Biochemist: A loop glycine, with no side chain to cover its backbone, sits in the site we're considering on ApaG, the Co2+/Mg2+ efflux protein from Lewinellaceae. The binder is a 94-residue minibinder.

The target sequence is: MVSLTTQDIRVSAESMYQRQYSVPAKRQYVYAYRIRIGNEGNVPVQLLSRTWEVIDGTGARRLVEGEGVVGRQPVIMPGQFHEYTSWVQFETPIGAMKGNYVMQRTGQFKEGEFFEVKVPKFVHVAPELLN

The starting binder is: MRLEEAIRKSKELLELVAELLDVLSAGHERGNRLTSRDRREILSIARQMARVLREMGAPRALRTMKAIVIMLVGLWLPKGDPDILRLHRIFDGQ

Backbone model:
């Protein structure tokens, strides 16, 4: 698990190889990943969109963008967190992801500023490789 | 090996995997070409991987990592390239 804090928002990432959904003979390697986003500040924030750089084992990159995470744009209150799991498929046994979220501070009667929160780069490696 | 040490070694290995992918990504940005500096970095990373895996007493993981690294780097280099031969020697212990 890796973690990084941007402007009082802590993002942690963890990879989980999915053996039952992977077919190495067909170069299909599936990983689930769990993200935890903690609000260590004193103002509510809303996650609006995400951008991922997905890096396969050859080093090739692809960009994935979208609104929200897993169909949601959660509002995270001070001292609370939002946690979600998603998945990624590679044609190589290893890969990596990094990215960012666009967040907005939400106030009582007015919308706050937009800002970016970084997702720390994390690696996808099957546990069998680590013994 | 103690649990704390095994966790630390595993984390070190994951960081080395991330470093390898960074070097290969830079090669893609330069139009699918590995520079002499990239090749030296790859060999340095491989030496560190082999060291960590030997220290963990994990010969099966060492063989697996060797196969993966040689496969991935080999996509960039012809078979028989001196650096491929060096990767074999690094993981084989010399």
């Amino acid at each position: 698990m890796v973690s990084l804090t941007t402007q009082d928002i802590r993002v942690s990432a963890e990879s989980m190889y999915q053996r039952q959904y992977s077919v190495p003979a067909k170069r299909q390697y599936v990983y689930a990943y769990r993200i935890r986003i903690g609000n260590e500040g004193n103002v509510p924030v809303q996650l609006l969109s995400r951008t991922w750089e997905v890096i396969d084992g050859t080093g090739a990159r692809r960009l994935v963008e979208g609104e929200g995470v897993v169909g949601r744009q959660p509002v995270i209150m001070p001292g609370q967190f939002h946690e979600y799991t998603s998945w990624v498929q590679f044609e190589t046994p290893i890969g990596a992801m990094k990215g960012n979220y666009v967040m907005q501070r939400t106030g009582q009667f007015k919308e706050g500023e937009f800002f970016e929160v970084k997702v720390p780069k994390f690696v996808h490696v099957a546990p069998e490789l680590l013994n | 090996m103690r649990l704390e040490e095994a966790i630390r070694k595993s984390k070190e290995l994951l960081e080395l995997v991330a470093e390898l992918l960074d070097v290969l990504s830079a090669g893609h940005e330069r139009g699918n070409r590995l520079t002499s500096r990239d090749r030296r970095e790859i060999l340095s990373i491989a030496r560190q991987m082999a060291r960590v895996l030997r220290e963990m007493g994990a010969p099966r993981a060492l063989r697996t990592m060797k196969a993966i690294v040689i496969m991935l780097v080999g996509l960039w280099l012809p078979k028989g390239d001196p650096d491929i031969l060096r990767l074999h020697r690094i993981f084989d212990g010399q």

How is each substitution judged?

Structural biologist: Against the parent sequence, meaning the best design so far. Structures and outcomes alike are computed, not measured, with each effect inferred from the predicted interface.

Biochemist: Any binding penalty from R2→N?

Structural biologist: None predicted, and no bonus either. The starting binder has no reliable placement on the target, and the new loop asparagine finds no lasting partner. The parent sequence stays.

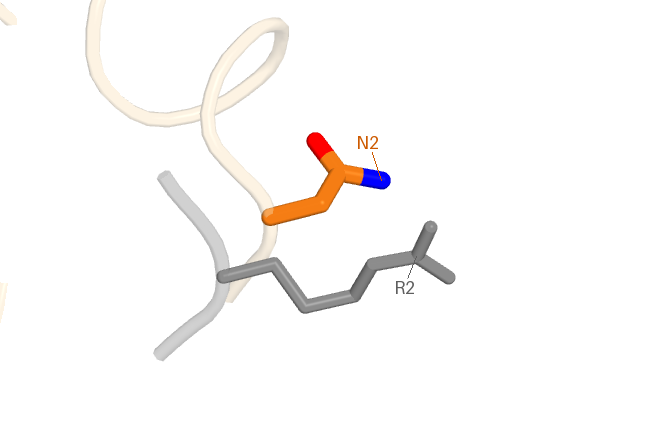
R2→N, with the old side chain gray and the new one orange; target residues, otherwise blue, are too distant to be drawn. The close-ups each come from a single predicted structure, whose polar contacts are dashed; the description keeps to bonds found in a majority of the models.

Biochemist: Weaker or stronger: the binder with M71→H?

Structural biologist: Neither, by prediction. This histidine in helix 4 makes no consistent contact with the target, and it isn't kept.

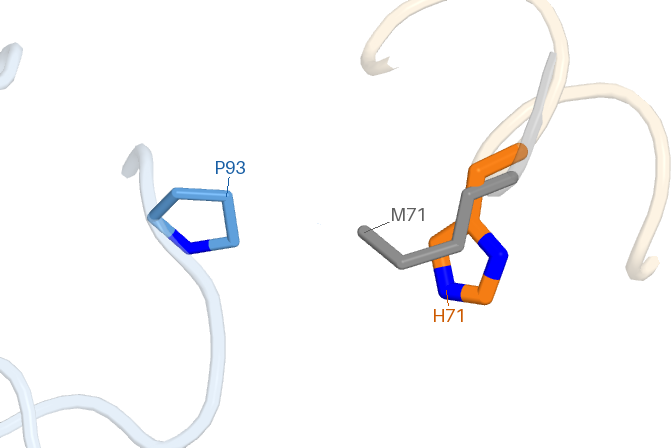
M71→H beside target P93.

Biochemist: Is S25→G likely to be harmful to binding?

Structural biologist: Yes, it's predicted to be harmful, so serine stays. Neither version docks convincingly, so contacts can't explain it, though glycine's flexibility may destabilize helix 2.

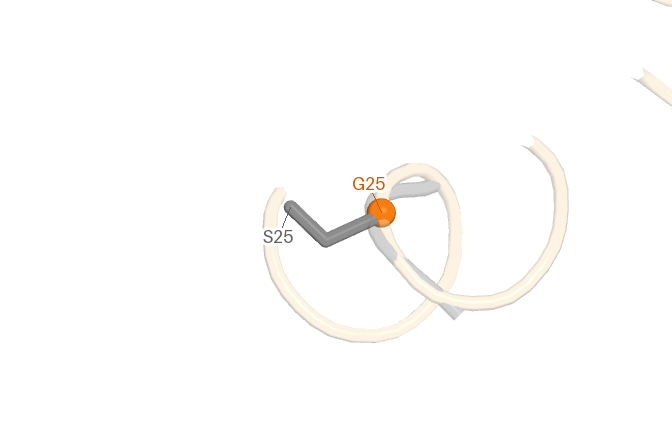
S25→G, with the old binder laid onto the new pose and no target residue near enough to draw.

Biochemist: What happens to binding when the binder carries L24→N?

Structural biologist: Predicted binding deteriorates, and leucine stays. Placement is again uncertain before and after. Asparagine is polar and a poor helix former, so helix 2 itself may suffer.

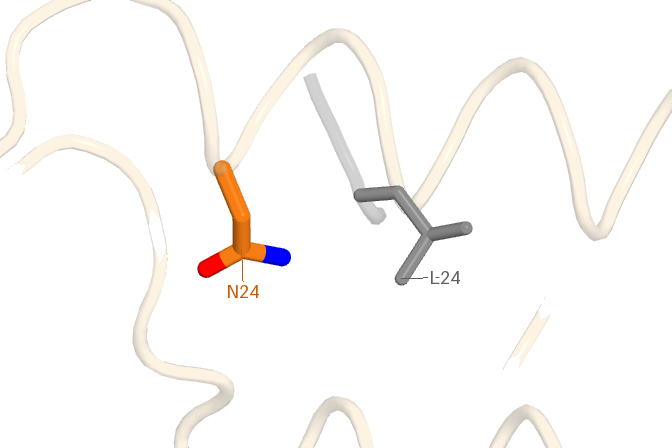
L24→N, with the old binder overlaid on the new pose and no target residue within drawing range.

Biochemist: Any binding penalty from T64→L?

Structural biologist: No penalty is predicted, but no bonus. From helix 4, the leucine rests against target E128 and L129. That contact apparently isn't enough, and it isn't carried forward.

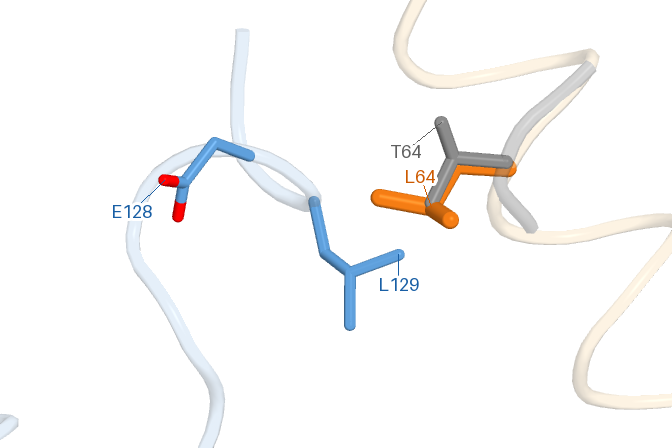
T64→L with target E128 and L129.

Biochemist: Weaker or stronger with L72→S?

Structural biologist: Neither, in the model. The serine, also in helix 4, hydrogen-bonds to the backbone of target G57, that loop glycine, without evident benefit. The parent sequence is unchanged.

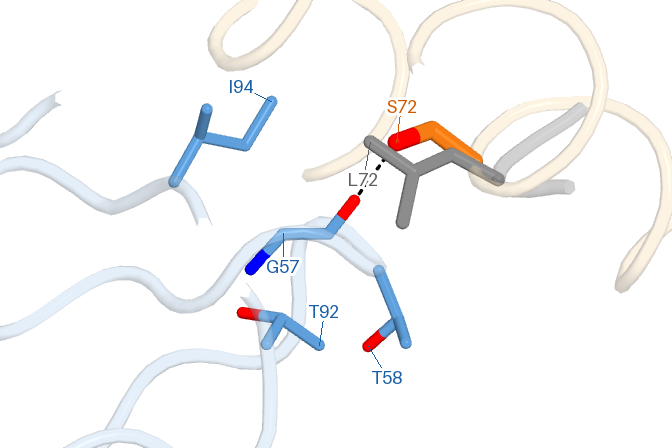
L72→S among target G57, T58, T92 and I94.

Biochemist: Is L72→V likely to be harmful?

Structural biologist: No, the predicted benefit is large. The binder now has a definite placement, with V72 nestled against target G57 and T92. My inference is that this spot favors a compact nonpolar group: leucine may be too long, while serine offers too little hydrophobic surface. This becomes the parent sequence.

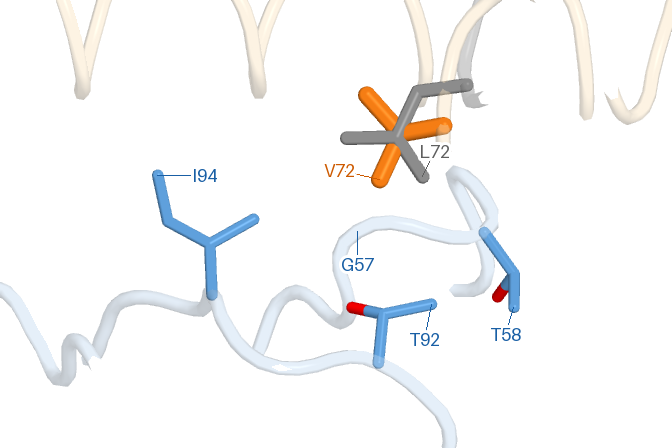
L72→V among target G57, T58, T92 and I94.

Biochemist: What happens with R2→N + S25→E + E29→A + H88→R?

Structural biologist: Predicted binding deteriorates sharply. Binder R2, though close to the like charge of target R19, lies against target P127 and forms a salt bridge with E128; asparagine does neither. Binder E25 trades serine's hydrogen bond to the target's G59 backbone for contact with I55 and a salt bridge to R61, the partner that E29→A gives up. Position 88, in helix 5, has no steady partner either way.

The binder shifts, and its L3 and I7 lose their hold on the target strand bearing V123 and V125. No single substitution can be blamed, and none is kept.

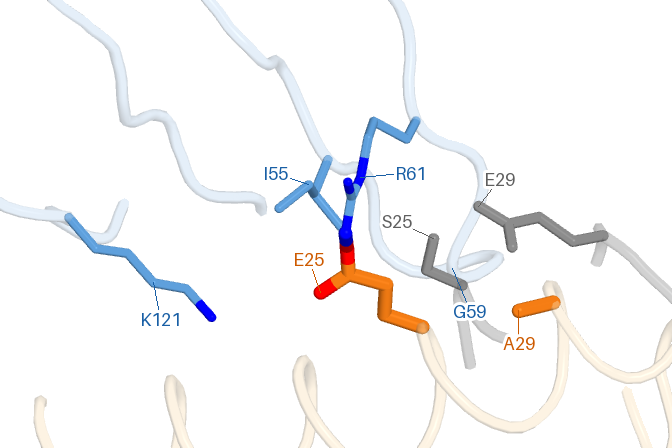
S25→E + E29→A with target I55, G59, R61 and K121.

Biochemist: Any penalty from S25→Q + R60→N + I68→Y + V72→N?

Structural biologist: Yes, a large predicted penalty, so the set is dropped. Binder Q25 meets target I55 instead of bonding to G59, and binder N60 loses the salt bridge to target E128. Binder I68 sits against target P93, I94 and L129; tyrosine keeps I94 and reaches the G57 backbone instead of the others. Binder N72 only grazes target G57 and T58, and the whole binder moves. Disrupted nonpolar packing along helix 4 is a plausible cause, but the effects aren't separable.

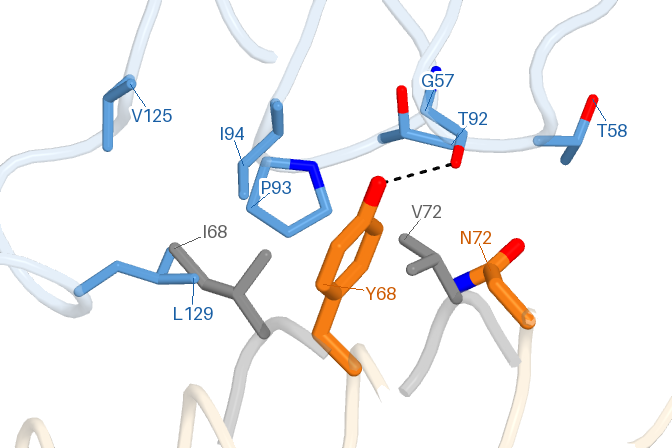
I68→Y + V72→N with target G57, T58, T92, P93, I94, V125 and L129.

Biochemist: Weaker or stronger with L3→F + I7→W + L14→H + D22→A?

Structural biologist: Neither, as modelled. In helix 1, both aromatics keep the contacts with the target's valines, and F3 adds target P127. In helix 2, H14 only brushes target V123, and A22 loses the salt bridge to target K121. Elsewhere, binder L21, L24 and V72 gain packing while S25 and R60 lose polar contacts. Gains and losses may cancel, and the parent sequence stands.

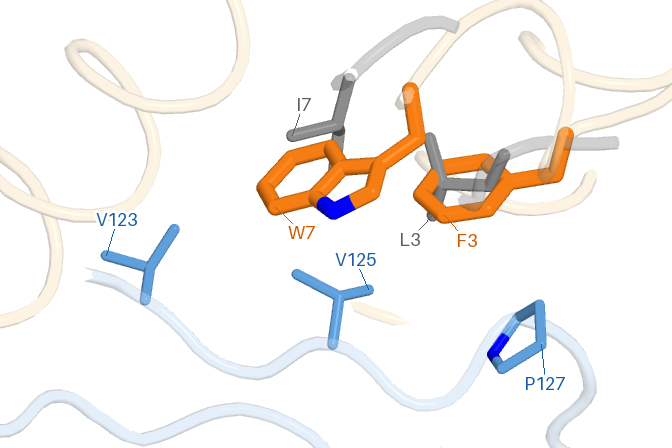
L3→F + I7→W with target V123, V125 and P127, the old binder laid onto the new pose.

Biochemist: Is R2→N alone likely to harm this parent sequence?

Structural biologist: Yes, harm is expected, so it isn't kept. The arginine's contacts with target P127 and E128 vanish, and binder L3 and I7 come off the target's valines, despite new packing along helix 2. Here the salt bridge seems to anchor the binder's N-terminal end, outweighing any repulsion from target R19.

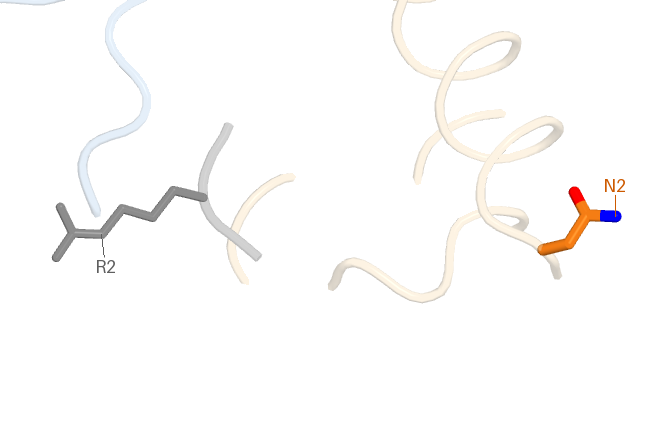
R2→N, with the old binder superimposed on the new pose and no target residue close enough to show.

Biochemist: What happens when the binder carries L14→R?

Structural biologist: Predicted binding improves, giving a new parent sequence. Arginine lies against target V123 as leucine does, presumably using its long hydrocarbon stem. Binder L21 and V72 gain contact with target I94, while binder V17 loses it and binder I7 leaves target V123. That reshuffling doesn't clearly explain the gain.

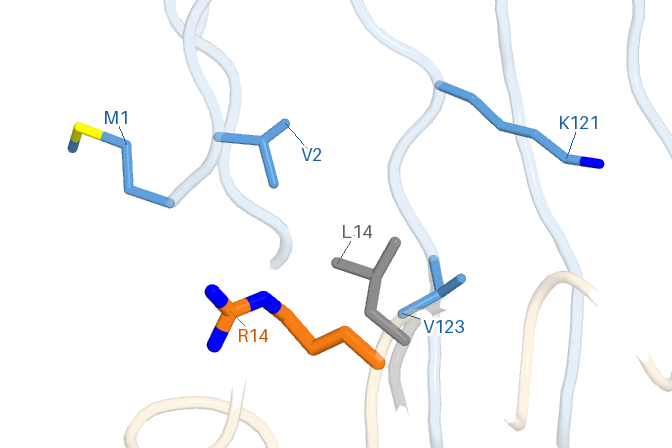
L14→R with target M1, V2, K121 and V123.

Biochemist: Any penalty from R2→N with binder R14 in place?

Structural biologist: None; it's a predicted bonus, and it's carried forward. In this parent sequence, binder R2 already lacks its salt bridge and is simply close to the positive charge of target R19. Neutral asparagine removes that repulsion and settles on target P127. Binder L3 gains a backbone-to-backbone hydrogen bond with that proline, and binder E4 bonds to the backbone of target Y17. The substitution's value seems to depend on what the arginine is doing beforehand.

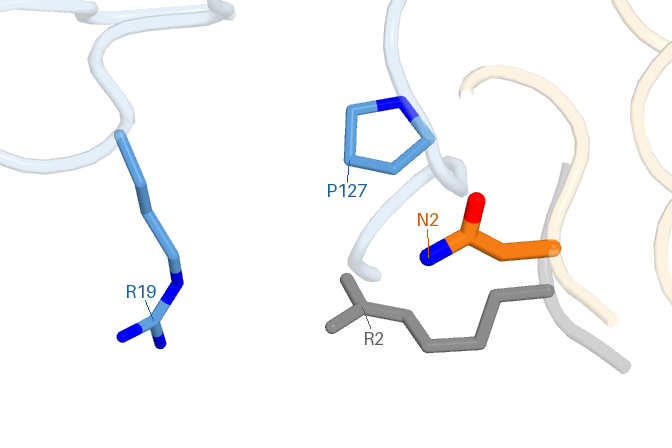
R2→N with target R19 and P127.

Biochemist: Weaker or stronger with E4→D + I7→A + H28→L + L75→F?

Structural biologist: Much weaker, by prediction, and the set is discarded. In helix 1, the shorter D4 loses target Y17 and P127, and A7 no longer reaches target V125. Binder N2 and L3 lose contacts too. Meanwhile binder L28 still meets target G59 and A60, and binder F75 still meets target T58. That points toward the shortened helix 1 side chains, although neither is tested alone.

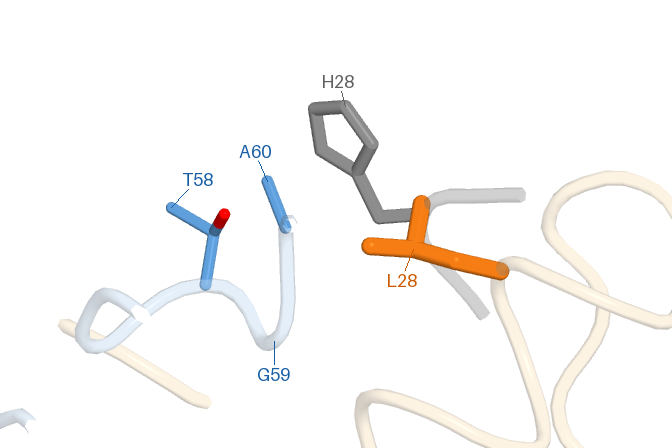
H28→L with target T58, G59 and A60.

Biochemist: Is I7→V + R8→N + H28→K + W76→F likely to be harmful?

Structural biologist: No, it's predicted to be beneficial, and all four enter the parent sequence. In helix 1, V7 retains target V125, while N8 gives up a glancing touch on target S15. In helix 2, K28 keeps target G59 but loses A60. In helix 4, F76 sits against target T58, which tryptophan only skims. That closer fit may help, but this trial can't assign credit.

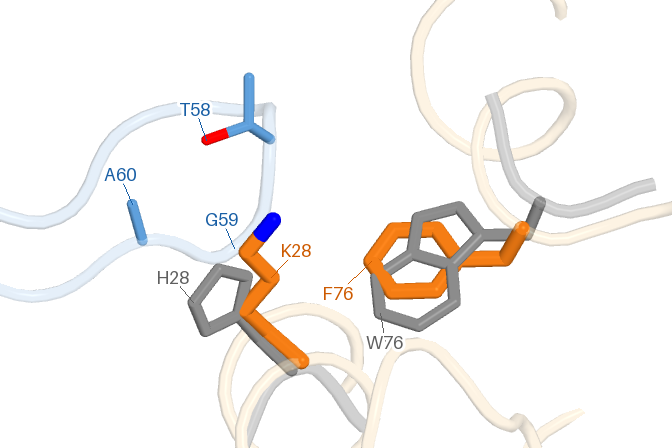
H28→K + W76→F with target T58, G59 and A60.

Biochemist: What happens with K28→H?

Structural biologist: Predicted binding stays about level, so lysine remains. Histidine regains target A60, and binder S25 adds packing against target R61, to no clear effect. This reversal suggests that the previous gain comes from among the other three substitutions.

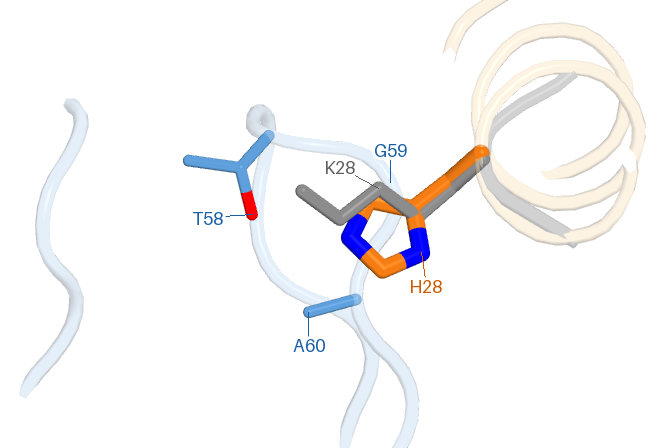
K28→H with target T58, G59 and A60.

Biochemist: Which design ranks highest overall?

Structural biologist: The one with R2→N + I7→V + R8→N + L14→R + H28→K + L72→V + W76→F. It's predicted to bind far better than the start, with a confidently modelled interface.

Its sequence is: MNLEEAVNKSKELRELVAELLDVLSAGKERGNRLTSRDRREILSIARQMARVLREMGAPRALRTMKAIVIMVVGLFLPKGDPDILRLHRIFDGQ

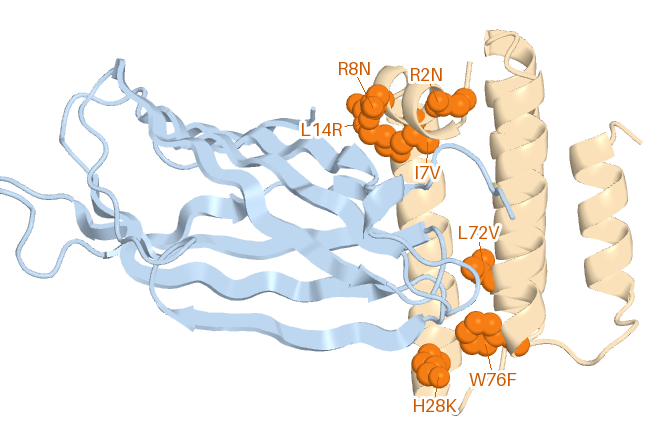
The whole final complex, with the target pale blue, the binder pale orange and side chains that differ from the start as orange spheres.

Biochemist: So what does this target want from a binder?

Structural biologist: The predictions favor a closely fitted nonpolar face with polar contacts around it. The clearest preference is valine at binder position 72, against target G57 and T92, over leucine or serine. Along the same helix, I68 covers target P93, I94 and L129, binder M71 meets target P93, and binder L75 and F76 meet target T58.

On helix 2, the favored design has nonpolar V17 against target I94, V123 and V125, and binder L21 over target G95 and A96. Arginine is preferred to leucine at binder position 14, while 28 accepts lysine or histidine. Binder D22 pairs with target R61 and K121, binder R60 with target E128, and binder S25 with the target's G59 backbone, though one variant loses such contacts and stays level.

At the N-terminal end, the predictions favor hydrophobic side chains at 3 and 7 that reach target V125, and a glutamate at 4 that reaches the target's Y17 backbone. Asparagine is preferred at 2 when arginine there would face target R19 without a compensating salt bridge. They disfavor glycine at 25, asparagine at 24, and the combinations that shorten 4 and 7 together or put polar groups at 68 and 72.